Q: The target is a bacterial DUF3791 domain-containing protein: MSKISFVSFCIEYYAKHIGKTSDEVYELFKREKVIELLESDYDDLHGMGMEYLMQFIDEYLGVA

The starting design is an antibody Fv: VH: EVQLLESGPELVRLGASVKVSCKASGYNFTGFAIYWVKQSHGKSLEWIGYIFPAIRRTSYNQKFKGKATLTVDKSSSTAFMHLNSLTSEDSAVYYCARYESGTEDSPPKFYWGQGTSVTVSS VL: DIVMTQAAPSVPVTPGESVSISCRSSKSVVNVLGDTVLYWFLQRPGQSPQLLIYRVSNRASGVPDRFSGSGSGTAFTLRISKVEAEDVGVYYCMQGVQRPYTFGGGTKLDVK

The predicted pose of the binder on its target:
Amino acid sequence: MSKISFVSFCIEYYAKHIGKTSDEVYELFKREKVIELLESDYDDLHGMGMEYLMQFIDEYLGVA
Amino acid sequence: EVQLLESGPELVRLGASVKVSCKASGYNFTGFAIYWVKQSHGKSLEWIGYIFPAIRRTSYNQKFKGKATLTVDKSSSTAFMHLNSLTSEDSAVYYCARYESGTEDSPPKFYWGQGTSVTVSS
Amino acid sequence: DIVMTQAAPSVPVTPGESVSISCRSSKSVVNVLGDTVLYWFLQRPGQSPQLLIYRVSNRASGVPDRFSGSGSGTAFTLRISKVEAEDVGVYYCMQGVQRPYTFGGGTKLDVK
Repeated sequence: MSKISFVSFCIEYYAKHIGKTSDEVYELFKREKVIELLESDYDDLHGMGMEYLMQFIDEYLGVA
Repeated sequence: EVQLLESGPELVRLGASVKVSCKASGYNFTGFAIYWVKQSHGKSLEWIGYIFPAIRRTSYNQKFKGKATLTVDKSSSTAFMHLNSLTSEDSAVYYCARYESGTEDSPPKFYWGQGTSVTVSS
Repeated sequence: DIVMTQAAPSVPVTPGESVSISCRSSKSVVNVLGDTVLYWFLQRPGQSPQLLIYRVSNRASGVPDRFSGSGSGTAFTLRISKVEAEDVGVYYCMQGVQRPYTFGGGTKLDVK
């Protein structure tokens, strides 16, 4: 899986997670630098389950 | 059913160290963070930090950096908190907890261990 | 750090009466999604904390409707109508918006 595909999957799943559109989540992730986080930690994260990733992003954003 | 079972009470000397355990069951241990919380006698709760077991990523309240170290043993589904250089201020009940984010139709949940009493003898 | 303040350390109450417990934050507790991340917990004697209210006013699963939360900005209230003997314990507010997450000092409900 490429980094671009991984980031796209995270956006799509997080949109479902918080009940927003993928476009809204992309803008949120861009504004809050989540895309940079996912890319920098790609090697550690890309093998994790989606529920883990959603909690990881929630913690980063302070939405817990 | 999600359960967190903590180790038993500890009586320790000033300057010593203690390791509190938190055994998880009823879920995929590596799939969720474990949080640690301190409750001093007659006082409020303080967040110590968390660990994501799969990648051992930690985050600490700055107040507890150098005091607490969080680790995991994946094979036993157990989280640990190590406290060093104990003083009377470290006497407290220590909880482990797991947070579960709510979904569209489900409220969030907190799963707490029963607490571990640590008493530092003067 | 966001400081959470519960001005009353204890409140005596007679069963059947209603009571309100106040909590104030030193800063906004609204997250980047626009949610106000304010929790209320009850810790009964000898037990671990349990979640009562999340996001200011939503009751957690299994919590009776005599418990209600309200507030906005930096001021929040937990109301318990028709207090029962089982409601004894210490009530804590908590913010979940900024690390380190912080709790109020607690308010003991002393049921006479």

How does it sit on the target?

A: It has no reliable predicted placement. All structures and binding outcomes here are computational estimates, with no measurement behind them. HC and LC mark the antibody's heavy and light chains, each numbered sequentially.

Q: What happens with HC F32I in CDR-H1 and LC V37L in CDR-L1?

A: Predicted binding is essentially unchanged. One swap trades an aromatic ring for a branched side chain, and the other lengthens a hydrophobic one. The antibody still has no clear placement, so the start remains the working design.

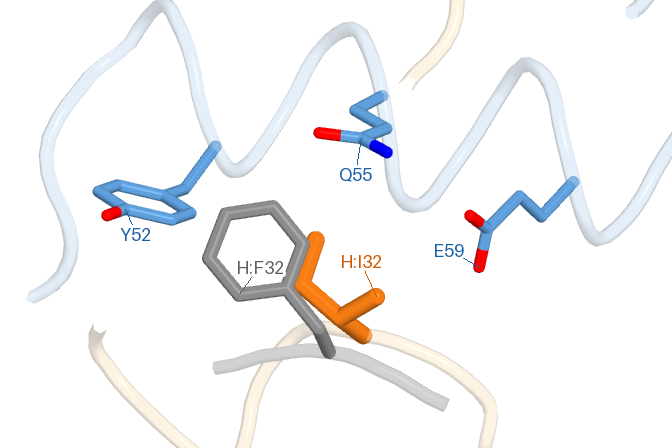
HC F32I is overlaid near target Y52, Q55 and E59, with the old side chain gray, the new one orange and target residues blue. In every panel, a dashed line is a polar contact in that particular model; only those that persist from model to model count as bonds in the text.

Q: What about HC I55T in CDR-H2 with LC D35Y in CDR-L1?

A: This variant is a better predicted binder, and both swaps enter the working design. A defined interface appears, with HC T55 against target D41, L45 and F56. Threonine offers a methyl and a hydroxyl, which may suit this partly oily, partly charged patch. LC Y35 makes no consistent target contact, but the swaps arrive together, so neither can take the credit alone.

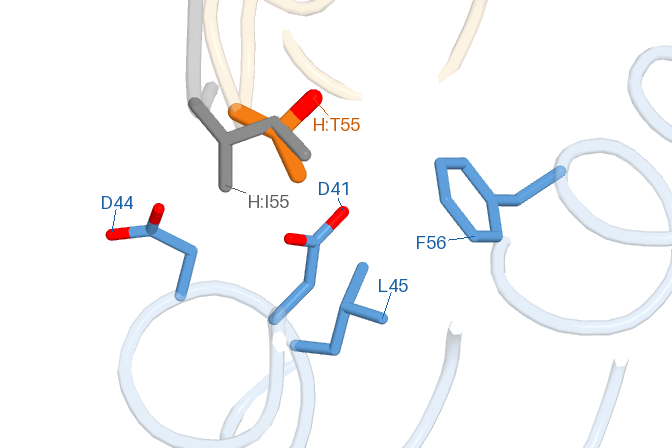
HC I55T is overlaid near target D41, D44, L45 and F56.

Q: And HC P108L, in CDR-H3?

A: It comes out about level and is not kept. Neither proline nor leucine steadily reaches the target. Elsewhere, HC Y35 and HC Y50 gain contacts with target E59, while HC A33 loses its hydrogen bond there and some CDR-H2 packing goes. These shifts may offset each other.

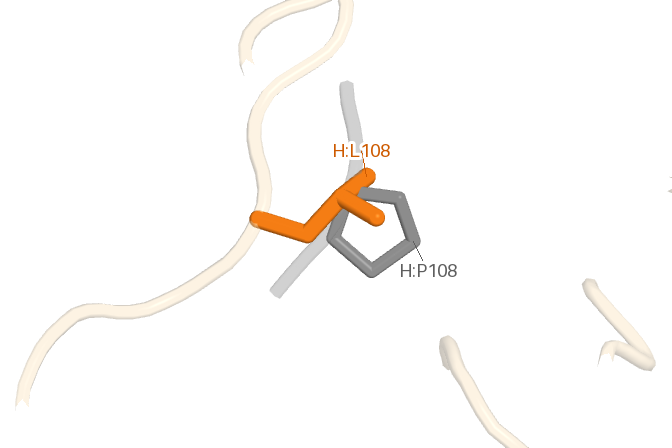
HC P108L is shown with no target residue close enough to draw.

Q: How does HC R57K in CDR-H2 fare?

A: Predicted binding is reduced. The arginine lies against target L37 and forms a salt bridge with target D41, whereas the lysine variant has no dependable placement. Lysine keeps the charge, so arginine's reach and broad, flat guanidinium group probably matter. Arginine stays.

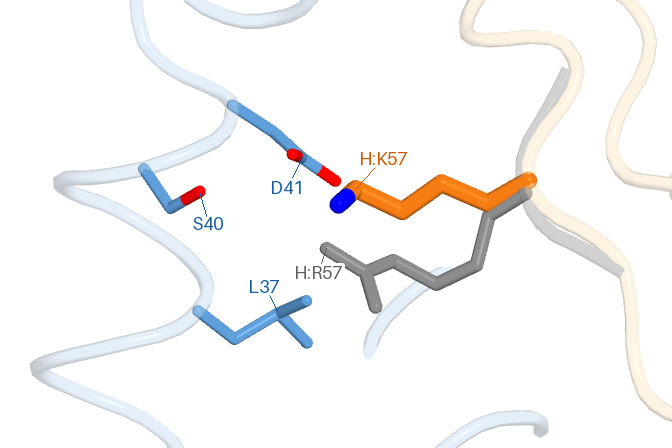
HC R57K is overlaid near target L37, S40 and D41.

Q: What does HC S101L do in CDR-H3?

A: It comes out far behind in the prediction. The serine hydrogen-bonds to target Q55 and D58, and its backbone also bonds to that glutamine. Leucine removes the hydroxyl and brings oily bulk to a polar spot, which plausibly explains why the complex is no longer well defined. Serine is retained.

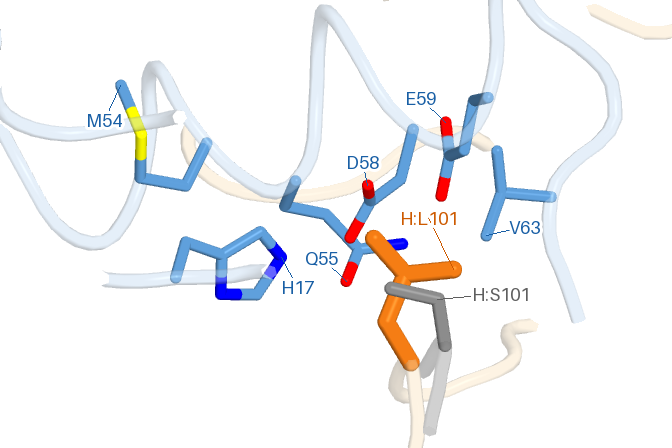
HC S101L is overlaid near target H17, M54, Q55, D58, E59 and V63.

Q: Suppose CDR-H2 takes both HC Y50W and HC T55S?

A: The predicted effect is strongly negative, and both are dropped. HC Y50 only grazes target E59, while HC T55 nestles against target D41, L45 and F56. The variant has no settled position. Tryptophan may crowd the interface, or serine may miss threonine's methyl group; the pair cannot tell us which.

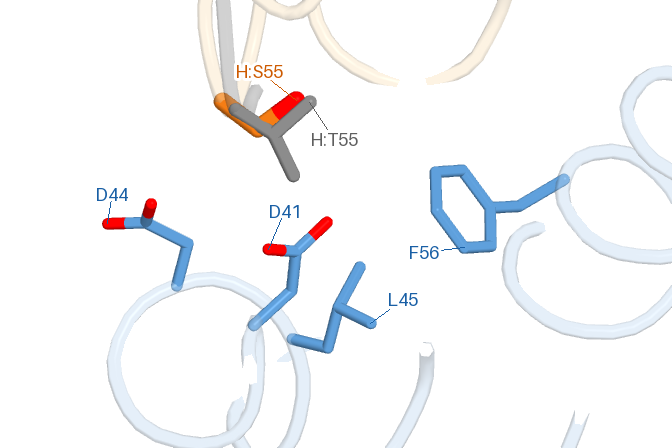
HC T55S is overlaid near target D41, D44, L45 and F56.

Q: And HC F52Y in the same loop?

A: That is a poorer predicted binder, so phenylalanine stays. Its ring rests on target F56, and with tyrosine the placement becomes uncertain. The added hydroxyl may lack room or a hydrogen-bond partner at this aromatic contact.

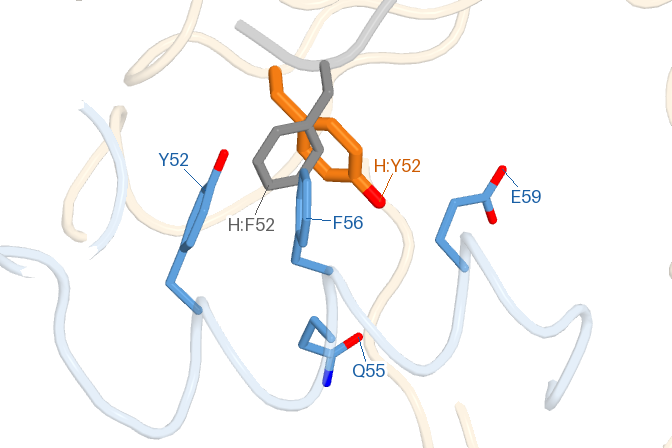
HC F52Y is shown with target Y52, Q55, F56 and E59.

Q: What follows from HC Y99N in CDR-H3?

A: The variant falls behind in the prediction and is set aside. The tyrosine touches target A64 and hydrogen-bonds through its backbone to target Q55. Asparagine could offer the same backbone bond, yet no clear complex forms, suggesting that the large ring helps seat the loop.

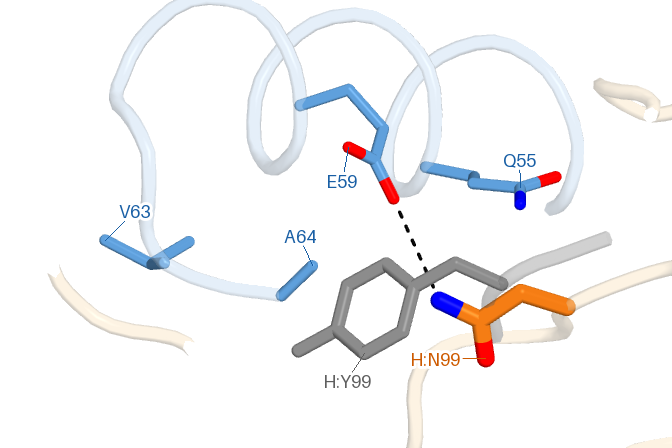
HC Y99N is shown with target Q55, E59, V63 and A64.

Q: How about HC A54K in CDR-H2?

A: The predicted effect is negative, and lysine is not adopted. Alanine sits against target M48, while the variant cannot be placed reliably. Although acidic target D44 is nearby, a long, charged side chain seems poorly suited to close packing beside methionine.

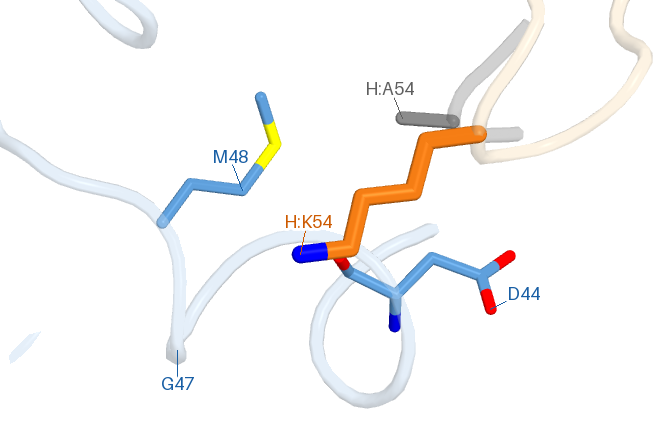
HC A54K is overlaid near target D44, G47 and M48.

Q: What does LC Y101F do in CDR-L3?

A: Predicted binding is sharply reduced, so tyrosine remains. It only brushes target E59 and G62, yet removing its hydroxyl leaves the antibody without a clear placement. Such light contacts do not explain so large a loss.

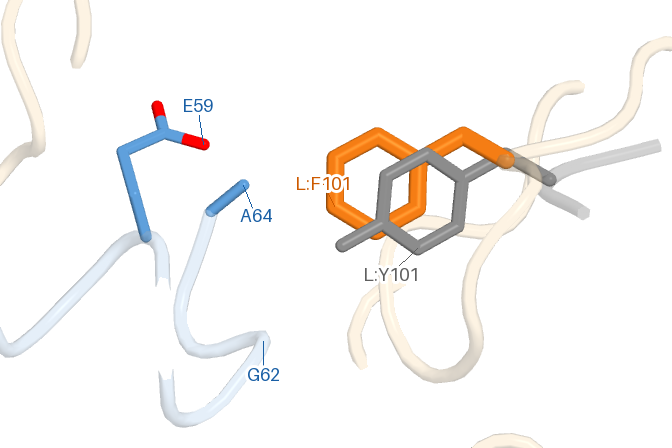
LC Y101F is shown with target E59, G62 and A64.

Q: How about HC A54V in CDR-H2?

A: This is a far better predicted binder and becomes the working design. Valine keeps alanine's contact with target M48 and also reaches target D44. Elsewhere, HC Y35 gains a hydrogen bond to target E59, HC Y99 packs against that glutamate, and LC R55 meets target A64. A compact hydrophobic branch probably fills space that alanine leaves open, without lysine's length or charge.

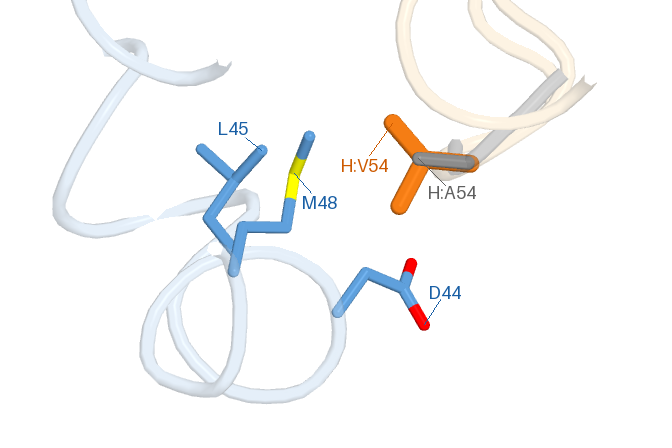
HC A54V is shown with target D44, L45 and M48.

Q: And HC V54W together with LC R99M in CDR-L3?

A: The pair comes out far behind in the prediction, and neither is kept. HC V54 fits against target D44 and M48, while LC R99 hydrogen-bonds to the backbone of target E59 and Y60 and leans on the latter. The variant loses its defined placement. Tryptophan may be too large, and methionine cannot donate arginine's side-chain hydrogen bonds, so either or both could be responsible.

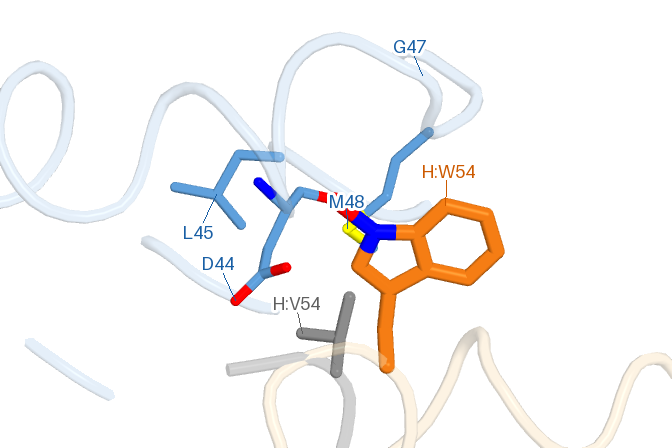
HC V54W is shown with target D44, L45, G47 and M48.

Q: What happens with HC T30I in CDR-H1?

A: Predicted binding is improved, and the swap joins the working design. Both residues only skim target M48, so the benefit may be indirect. HC Y99 gains packing with target V63 and a hydrogen bond to the backbone of target A64, and LC Y39 bonds to the backbone of target V63. Meanwhile, LC L33 and LC R55 lose their contacts with this C-terminal tail.

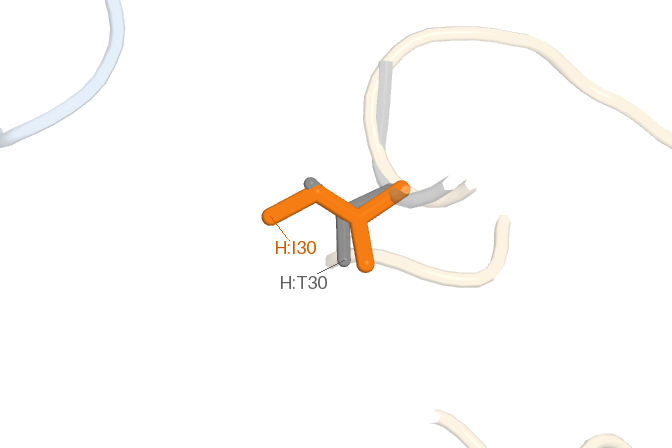
HC T30I is shown with no target residue near enough to draw.

Q: Does HC F32Y, also in CDR-H1, change anything?

A: Predicted binding is about the same, and phenylalanine stays. Either ring lies against target Y52 and Q55, and the hydroxyl adds no new contact.

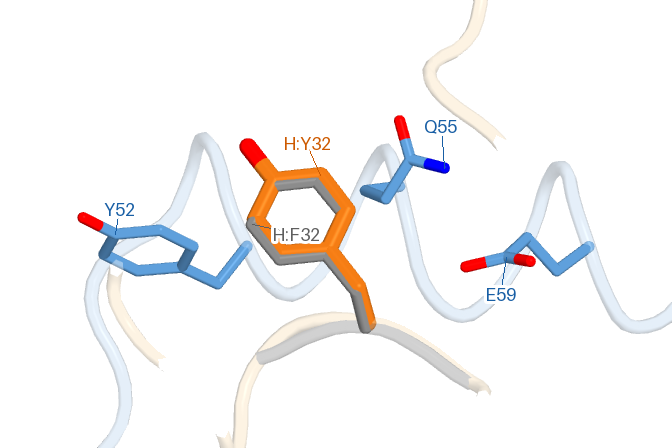
HC F32Y is shown with target Y52, Q55 and E59.

Q: What if HC F32Y comes with LC V97A in CDR-L3?

A: The prediction is again level, leaving the working design as it is. The ring keeps its partners, and neither LC V97 nor LC A97 consistently touches the target. New packing with target L61 and A64 may balance the loss of hydrogen bonds to target V63 and packing with target G62.

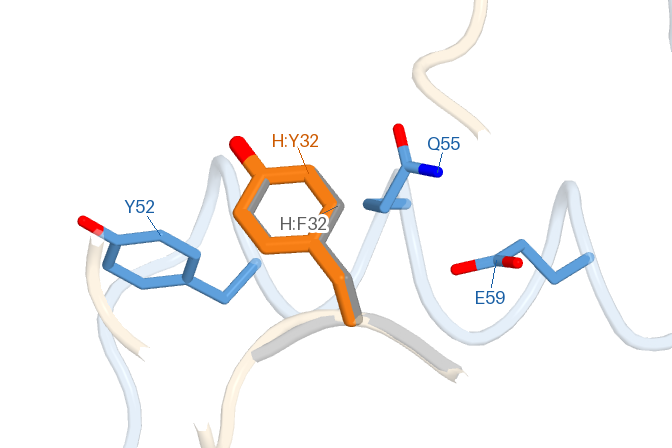
HC F32Y in the paired variant is shown with target Y52, Q55 and E59.

Q: And HC E100Q in CDR-H3?

A: The predicted effect is neutral, and the swap is not carried forward. Glutamate and glutamine both make only glancing contact with target Q55, suggesting that the charge matters little here. LC Y101 loses its packing with target G62 at no evident cost.

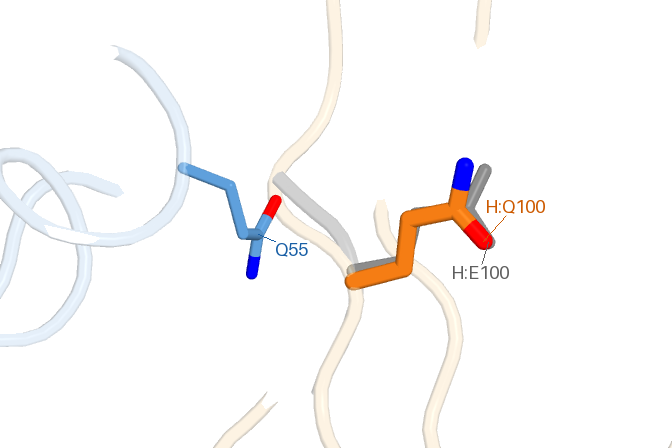
HC E100Q is shown with target Q55.

Q: How does HC F110Y in that loop fare?

A: It is a poorer predicted binder and is set aside. Neither ring steadily contacts the target, so the hydroxyl may act by shifting the loop. HC Y99 loses packing with target E59 and V63 and its hydrogen bond to target A64. New packing with target M48, V63 and A64 apparently does not compensate.

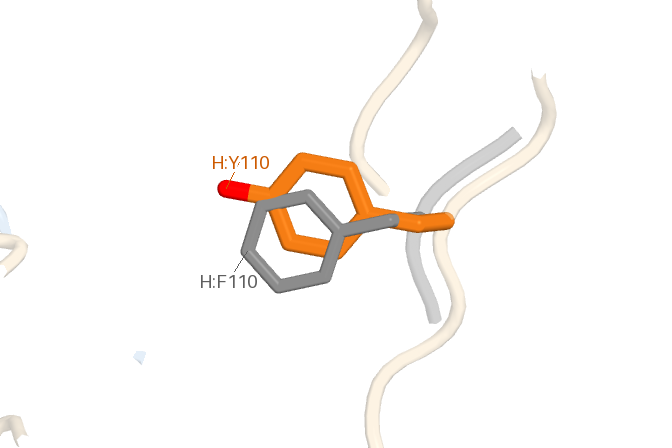
HC F110Y is shown with no target residue within drawing distance.

Q: What does HC P108L do in the current working design?

A: Here predicted binding is reduced, so proline stays. Unlike proline, leucine reaches target A64, but HC Y99 loses its hold on target V63 and A64, and LC V37 also parts from that alanine. Despite some added packing elsewhere, leucine may displace more useful contacts. The same swap is neutral in the earlier design, so its effect appears to depend on context.

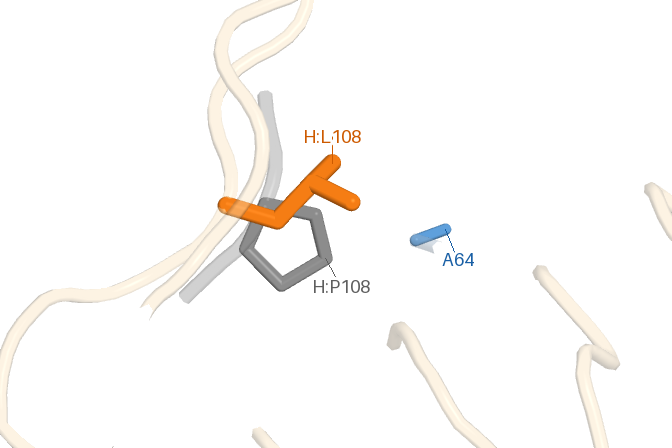
HC P108L is shown with target A64.

Q: Which design is best overall?

A: The one carrying HC T30I, HC A54V, HC I55T and LC D35Y. It has a confidently modelled interface and is a far better predicted binder than the start.

Its sequence is: VH: EVQLLESGPELVRLGASVKVSCKASGYNFIGFAIYWVKQSHGKSLEWIGYIFPVTRRTSYNQKFKGKATLTVDKSSSTAFMHLNSLTSEDSAVYYCARYESGTEDSPPKFYWGQGTSVTVSS VL: DIVMTQAAPSVPVTPGESVSISCRSSKSVVNVLGYTVLYWFLQRPGQSPQLLIYRVSNRASGVPDRFSGSGSGTAFTLRISKVEAEDVGVYYCMQGVQRPYTFGGGTKLDVK

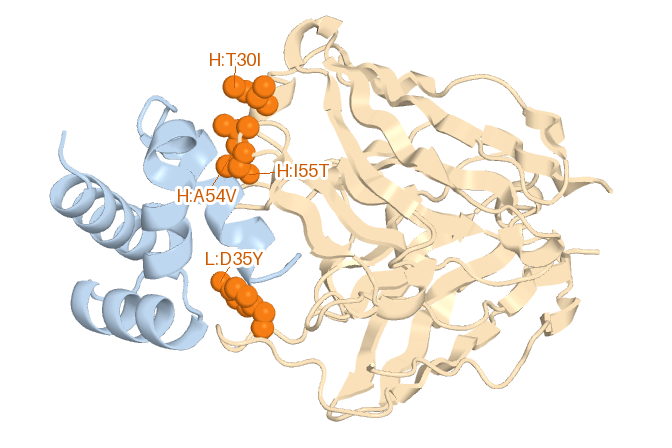
The whole final complex shows the target in pale blue and the binder in pale orange, with side chains that differ from the start as orange spheres.

Q: What does this target want from a binder?

A: The predictions favor compact side chains against the patch formed by target D41, D44, L45, M48 and F56: hydrophobic HC V54 and partly polar HC T55. Beside them, they favor the plain aromatic ring of HC F52 on target F56 and the salt bridge from HC R57 to target D41.

Along the helix bearing target Q55, D58 and E59, they favor hydrogen bonds from small, polar HC S101 and from HC Y35, while HC position 32 accepts phenylalanine or tyrosine. At the target's tail, HC Y99, LC Y39 and LC Y101 combine packing with hydrogen bonds to its backbone, and HC I30 seems to help indirectly.

The predictions argue against lysine at HC 54 or 57, oily bulk at HC 101, added hydroxyls at HC 52 or 110, and losing the tyrosines at HC 99 or LC 101. They also favor keeping HC P108 once the tail contacts are in place.